Nanobody mutations against ribosomal protein bL21

The target is bL21, a protein of the bacterial large ribosomal subunit. Its sequence is MHAVMETGGKQYRVTTGDVVQVEKCVGQVGDKVEIRSLLLLQDDQGVTVDPEQIKTAKVVGEILQQGRNRKVVVFKKKRRKNYRRTQGHRQAFTRLKILEIVK

The starting binder is a nanobody (VHH) with the sequence EVQLVESGGGLVQAGGSLRLFCAASGFDFSIYYYAWLRQAPGKRREWVALILTGGDTYYAKSVKDRFTISRDNAKNTVSLQMNSLKPEDTAIYFCAKRHMYRGKYQQSWGQGTQVTVSS

Computed backbone of the complex, before any changes:
Amino acid sequence: MHAVMETGGKQYRVTTGDVVQVEKCVGQVGDKVEIRSLLLLQDDQGVTVDPEQIKTAKVVGEILQQGRNRKVVVFKKKRRKNYRRTQGHRQAFTRLKILEIVK
Amino acid sequence: EVQLVESGGGLVQAGGSLRLFCAASGFDFSIYYYAWLRQAPGKRREWVALILTGGDTYYAKSVKDRFTISRDNAKNTVSLQMNSLKPEDTAIYFCAKRHMYRGKYQQSWGQGTQVTVSS
């Protein structure tokens, strides 16, 4: 079974066992999170997109990592040992392991 | 103001082809996902095709391999190419914009375009 879930304005096609990087979720490494914003479910019998049929479904993930990215910009790095620190945006992210898709 | 305008409908013989268009205006087209829905006389509106923001596509079983949904972010259009048309494809076709806002599904659609397939 696959699901397409939406979090942080992005869409992710997931199945059990996947590891995905998403917008920061509240919690600590090891915590379980539920994502209920599902756009569709896909199984051997077809695709379900009706909101009334999928609103009871969820994706359960486990937080593997909480971190921050850097904005990709033109960087001034240290020349030899003269690094400048990057002051770009640091976007928080959560890395999730998909534990199950519950109908 | 948010607008979705469907066009390209008409009368076509069974086995023929037709291309529908959906012109979008009044919002940032590129961040949403889109669907085609259809409603035959006396029937419930049914989902036909879906295209995600990243371009992945999904189809109802009844139209898979005959219909192709596409999007053009530069022209703010969604298209539905319909091949091998059958009389049971006769319906009003609606273009829908969908997204999640504050935990709620938001969906807007236009007035629709009529497709009639004659035997």
């Amino acid at each position: 079974m696959h699901a397409v879930m939406e979090t942080g304005g992005k869409q992710y096609r997931v199945t059990t066992g996947d590891v995905v990087q998403v917008e920061k979720c509240v919690g600590q490494v090891g915590d379980k999170v539920e994502i209920r914003s599902l756009l569709l479910l896909q199984d051997d019998q077809g695709v379900t997109v009706d909101p009334e049929q999928i609103k009871t479904a969820k994706v359960v993930g486990e937080i593997l990592q909480q971190g921050r990215n850097r904005k990709v910009v033109v960087f001034k790095k240290k020349r030899r040992k003269n690094y400048r620190r990057t002051q770009g945006h640091r976007q928080a992210f959560t890395r999730l392991k998909i534990l199950e898709i519950v109908k | 103001e948010v607008q979705l305008v469907e066009s390209g409908g008409g009368l076509v013989q069974a086995g023929g082809s037709l291309r529908l268009f959906c012109a979008a205006s009044g919002f940032d087209f590129s961040i949403y996902y889109y669907a085609w829905l259809r409603q035959a006389p006396g029937k419930r509106r049914e989902w036909v095709a879906l295209i995600l923001t990243g371009g992945d596509t999904y189809y109802a079983k009844s139209v898979k391999d005959r219909f192709t949904i596409s999007r053009d972010n530069a022209k703010n259009t969604v298209s539905l190419q319909m091949n091998s048309l059958k009389p049971e494809d006769t319906a009003i076709y609606f273009c829908a914009k969908r997204h999640m806002y504050r935990g709620k599904y938001q969906q807007s659609w236009g007035q629709g375009t009529q497709v009639t397939v004659s035997s």

The target site comprises strand residues V4, E6, Q11, R13, L39, L40, Q42 and V47, loop residues G9, S37, L38, Q45 and V49, and P51 in a helix. Numbering is sequential along each chain and follows no antibody scheme. All structures and binding effects here are computed, so experiments might show something different. Each mutant is made from the current lead, initially the starting binder, and compared with it.

The first mutant changes CDR2, with L to F at position 50 and Y to R at position 58. L50 grazes target L40 and V49, while Y58 rests on target L40 and V47. In this binder, the pair is predicted to reduce binding sharply. No reliable pose emerges. A charge may suit this nonpolar patch poorly, but either mutation could be responsible.

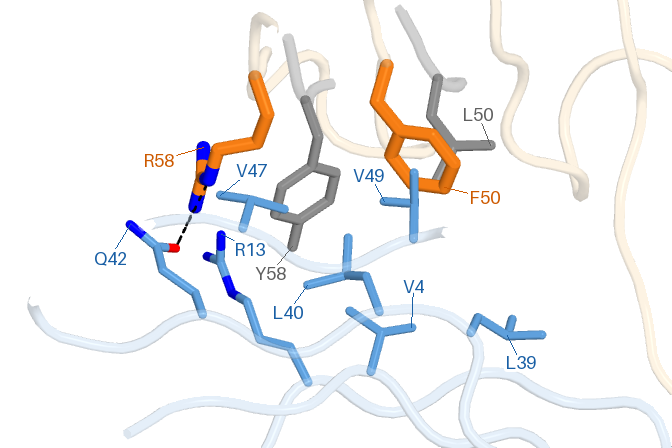
L to F at position 50 and Y to R at position 58, with old side chains gray, new ones orange, and target residues including L40, V47 and V49 blue. These views use one predicted model apiece and draw its polar contacts as dashes; the text counts only contacts that most of the models share.

Consider Y to A at position 105 in CDR3, where tyrosine hydrogen-bonds to the target's L38 backbone and touches L39, P51 and I54. Predicted binding improves, and this becomes the current lead. Alanine keeps only P51, while binder R98 gains a hydrogen bond to the target's V49 backbone. Removing the ring may let the loop settle better.

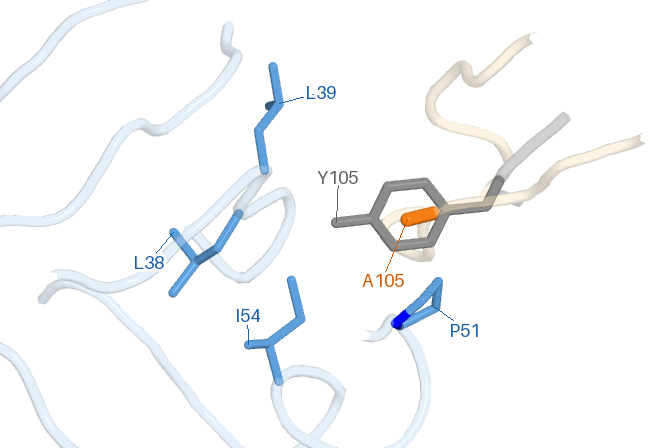
Y to A at position 105, with target L38, L39, P51 and I54.

Also in CDR3, M to L at position 100 comes with K to I at position 104. M100 lies against target E6, S37, L38 and L39, and K104 has no lasting contact. According to the prediction, this mutant binds better than the current lead, so both mutations are kept. L100 has the same partners and I104 has none, leaving the gain unexplained.

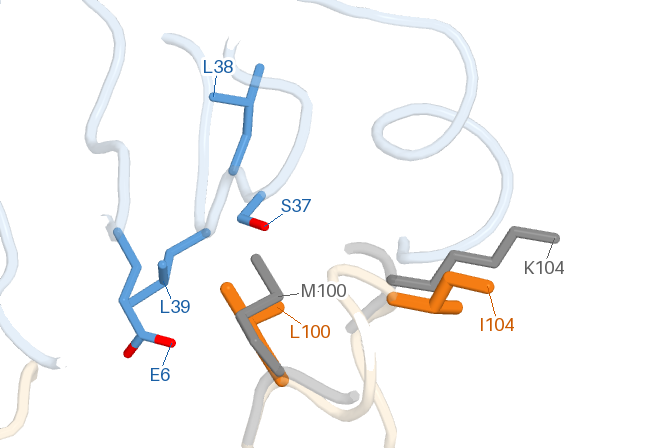
M to L at position 100 and K to I at position 104, with target E6, S37, L38 and L39.

Y to L at position 58 replaces a tyrosine that now hydrogen-bonds to target R13 and touches L40, Q42 and V47. The mutation greatly reduces predicted binding. The nanobody cannot be placed with confidence, suggesting that leucine is a poor substitute for the broad ring.

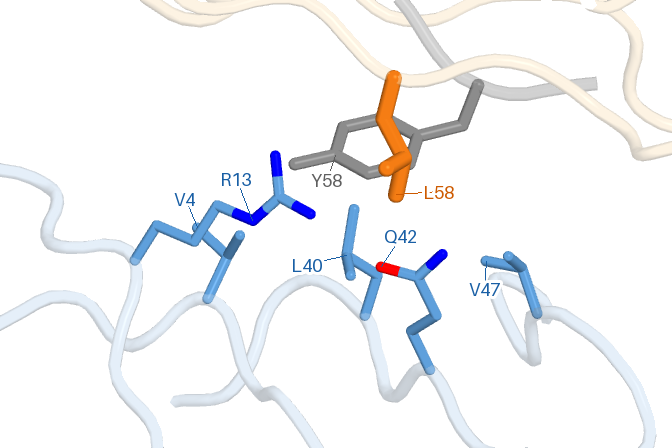
Y to L at position 58, with target R13, L40, Q42 and V47.

Take G to S at position 103, a CDR3 glycine that brushes target R36, S37 and L38. Binding is expected to worsen greatly. There is no dependable pose to inspect, but the loop may need a backbone shape that glycine adopts more easily.

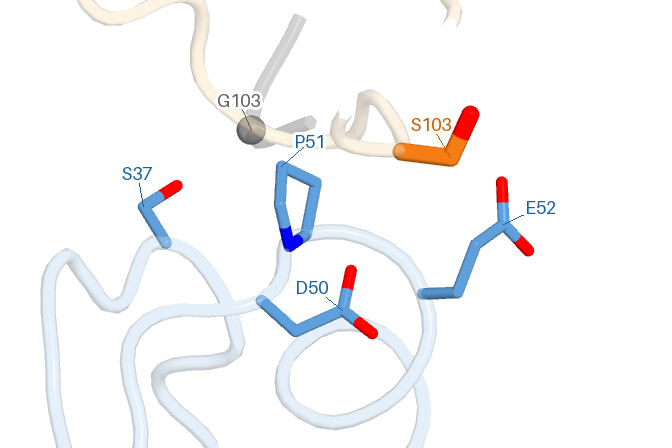
G to S at position 103, overlaid on the earlier design's pose, with target S37, D50, P51 and E52.

Another mutant combines L to W at position 52 in CDR2 with R to L at position 98 in CDR3. L52 touches target V4, while R98 bonds to the target's V49 backbone and lies against V49 and P51. The prediction has it binding far worse than the current lead. No convincing complex forms, perhaps through crowding near V4, loss of the arginine's hydrogen bond, or both.

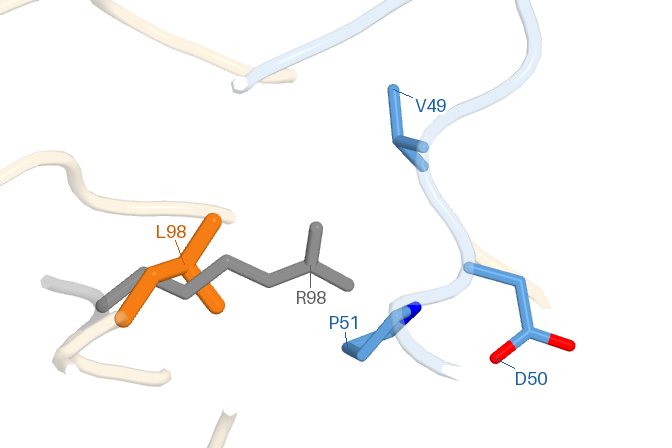
R to L at position 98, overlaid on the earlier design's pose, with target V49, D50 and P51.

Y replaces the leucine facing target V4 in the single mutation L to Y at position 52. In this binder, it cuts predicted binding severely. The pose is uncertain, but a large ring plausibly fits this spot less well than leucine.

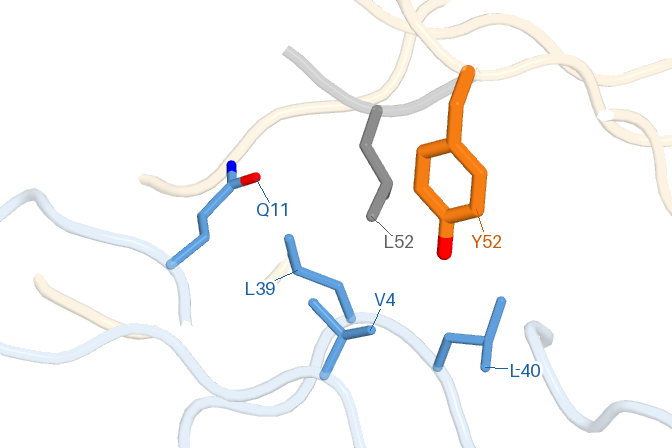
L to Y at position 52, with target V4, Q11, L39 and L40.

Consider Q to V at position 107, a CDR3 residue that only skims target P51. Modelled binding becomes much worse. No trustworthy pose results, and so faint a contact does not explain the loss.

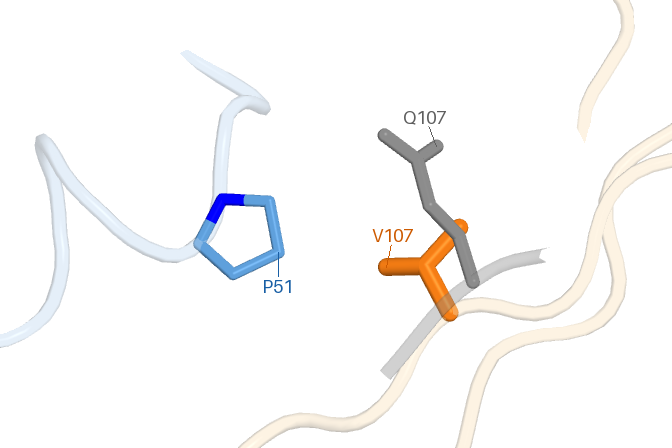
Q to V at position 107, with target P51.

L to Y at position 100 alters the residue nestled against target E6, S37, L38 and L39. This mutant is predicted to bind far worse than the current lead. Tyrosine adds a hydrogen bond to the L38 backbone but gives up E6 and L39, and binder R98 no longer presses against target V49. The new bond apparently cannot repay the poorer fit.

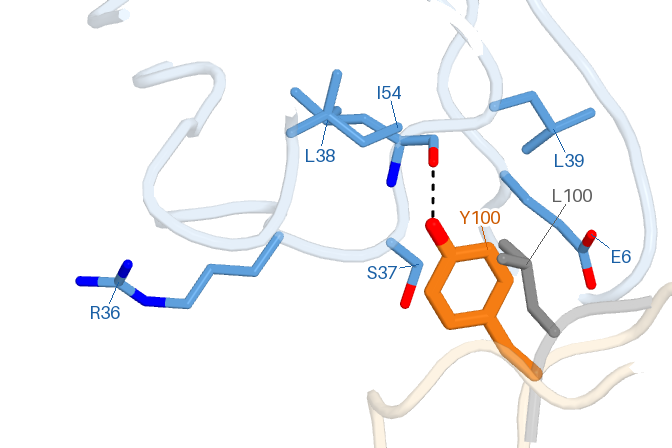
L to Y at position 100, with target E6, S37, L38 and L39.

A to F at position 105 enlarges the side chain touching target P51. In this binder, it boosts predicted binding and is carried forward. F105 still touches only P51, but binder Y101 now meets target G9, and the backbones of binder R102 and G103 hydrogen-bond to target E6 and S37, respectively. Binder Y58 loses its bond to target R13, and binder R98 its packing against target V49. A better seated CDR3 probably outweighs those losses.

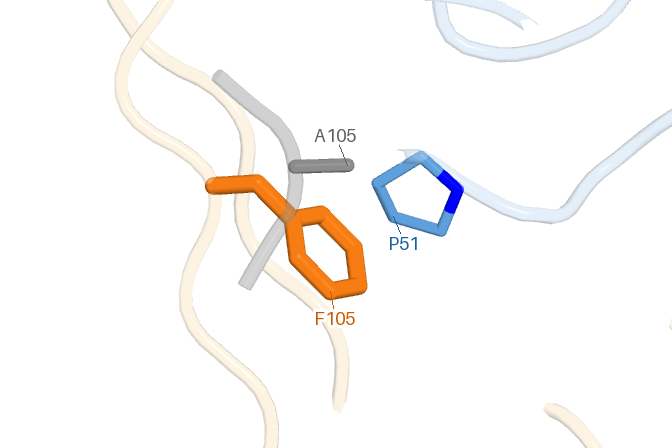
A to F at position 105, with target P51.

Now take F to Y at position 105 with Q to E at position 107. F105 sits on target P51, and Q107 has no persistent partner. The pair worsens predicted binding. Y105 keeps P51, E107 makes no regular contact, and binder Y58 regains its bond to target R13. These contacts neither explain the decline nor single out a mutation.

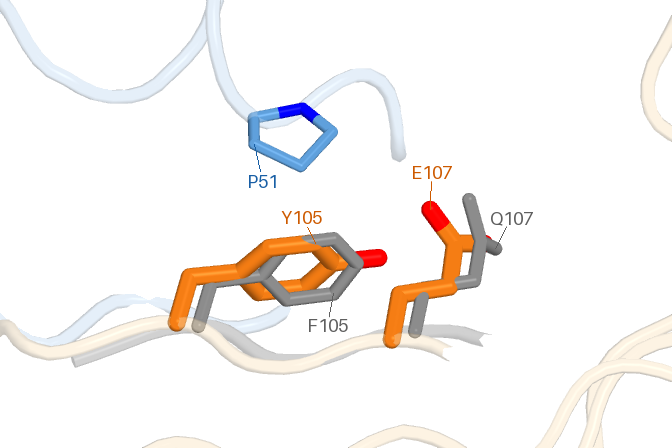
F to Y at position 105 and Q to E at position 107, with target P51.

Y to V at position 33 in CDR1 comes with Y to S at position 58. Y33 touches target L39, and Y58 covers target L40 and V47. According to the prediction, binding is far worse than for the current lead. V33 keeps L39, while S58 only hydrogen-bonds to target R13. The pose shifts, bringing binder L50 onto target L40 and binder L52 and T53 to target Q11. Binder L100 leaves target L38 and L39, and binder Y101 leaves target G9. One or both rings may help hold the nanobody in register.

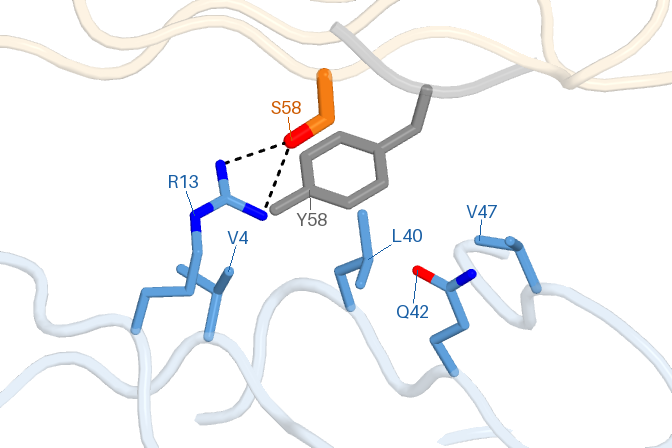
Y to S at position 58, with target R13, L40 and V47.

Y to Q at position 33 removes the ring beside target L39. On its own, it strongly reduces computed binding. Glutamine still reaches L39, as F105 of the binder now does. However, binder L100 loses target L38, Y101 loses target G9, and R102 loses its bond to target E6. The tyrosine may therefore support the placement of CDR3.

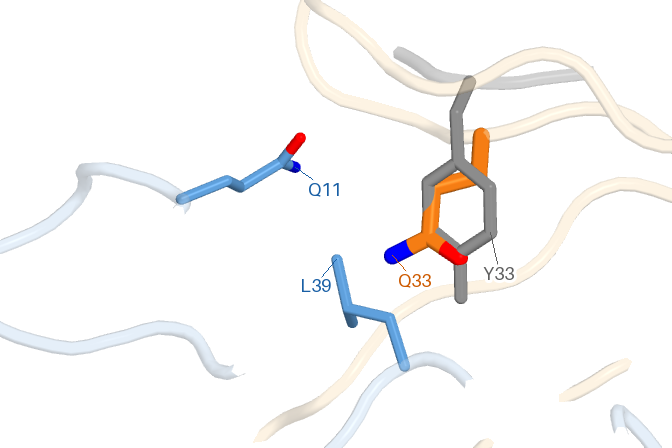
Y to Q at position 33, with target Q11 and L39.

Consider Y to L at position 33 with R to L at position 102. Y33 leans on target L39, and the R102 backbone bonds to target E6. Predicted binding falls steeply. No pose is credible. The result fits a need for the ring at position 33, though the second mutation may contribute.

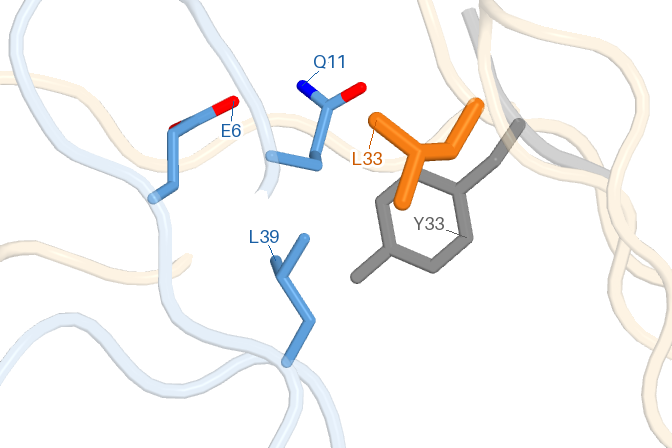
Y to L at position 33, with target E6, Q11 and L39.

L to M at position 50 and L to F at position 52 replace leucines touching target V49 and V4, respectively. The mutant is predicted to bind much worse than the current lead. Both contacts persist, and F52 also reaches target Q11, L39 and L40. Binder T53 engages target Q11, and binder Y58 meets target V4. Yet binder L100, Y101 and R102 lose their respective holds on target L38, G9 and E6, suggesting that CDR2 gains contact at CDR3's expense.

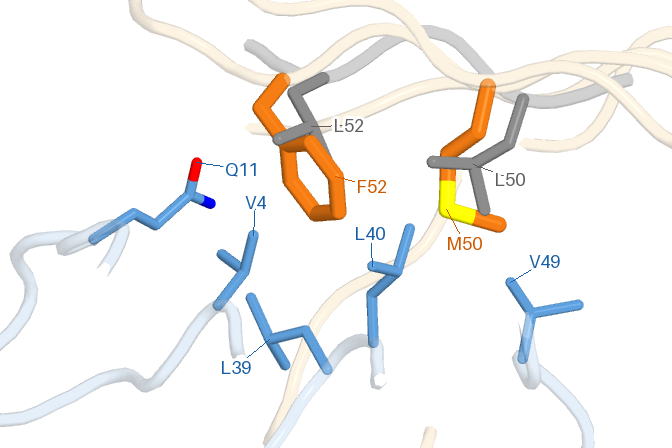
L to M at position 50 and L to F at position 52, with target V4, Q11, L39, L40 and V49.

F to W at position 105 enlarges the ring on target P51. In this binder, it lowers predicted binding drastically. Tryptophan spreads onto target L38 and L39 as well, and the same holds by binder L100, Y101 and R102 disappear. Like the starting tyrosine, it may intrude on surface better left to binder position 100.

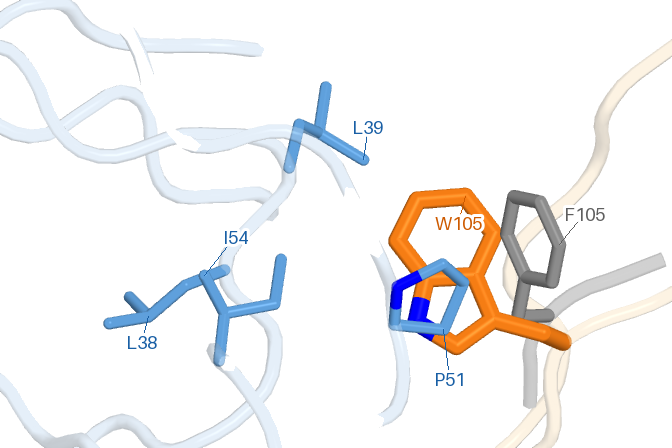
F to W at position 105, with target L38, L39 and P51.

Take Y to I at position 58, where the ring lies across target L40 and V47. Binding is expected to worsen. Isoleucine retains both partners, and the backbone of binder T53 gains a hydrogen bond to target Q11. The flat ring may cover this patch better, though the contacts alone do not account for the loss.

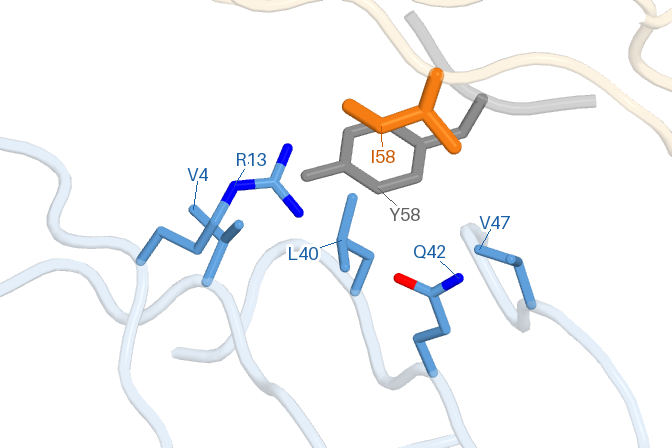
Y to I at position 58, with target R13, L40 and V47.

The best design overall carries M to L at position 100, K to I at position 104 and Y to F at position 105, reached by way of alanine. It is predicted to bind far better than the starting binder, with a confidently modelled interface. Its sequence is EVQLVESGGGLVQAGGSLRLFCAASGFDFSIYYYAWLRQAPGKRREWVALILTGGDTYYAKSVKDRFTISRDNAKNTVSLQMNSLKPEDTAIYFCAKRHLYRGIFQQSWGQGTQVTVSS

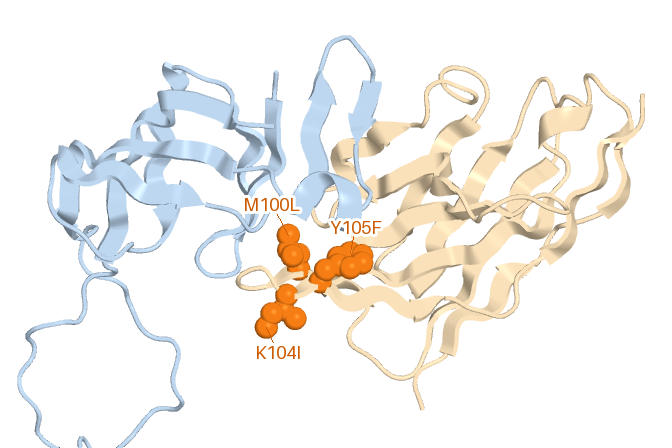
The whole final complex, with the target pale blue, the binder pale orange, and side chains that differ from the start as orange spheres.

Against this target, the predictions favor nonpolar cover for the strands and neighboring loops: binder Y33 on target L39, framework W47 on V47 and V49, leucines at positions 50 and 52 on V49 and V4, and Y58 on L40 and V47. In CDR3 they favor leucine at position 100 against target E6 and S37 to L39, Y101 on target G9, and phenylalanine at position 105 confined to target P51. Hydrogen bonds appear to secure that loop, from R98 to the target's V49 backbone and from the R102 and G103 backbones to target E6 and S37.

The predictions disfavor replacing the binder's tyrosines at positions 33 and 58, and putting an aromatic ring at 52, tyrosine at 100, serine at 103, tryptophan at 105 or valine at 107. Extra contacts at one position are not expected to help when they pull CDR3 away from the target.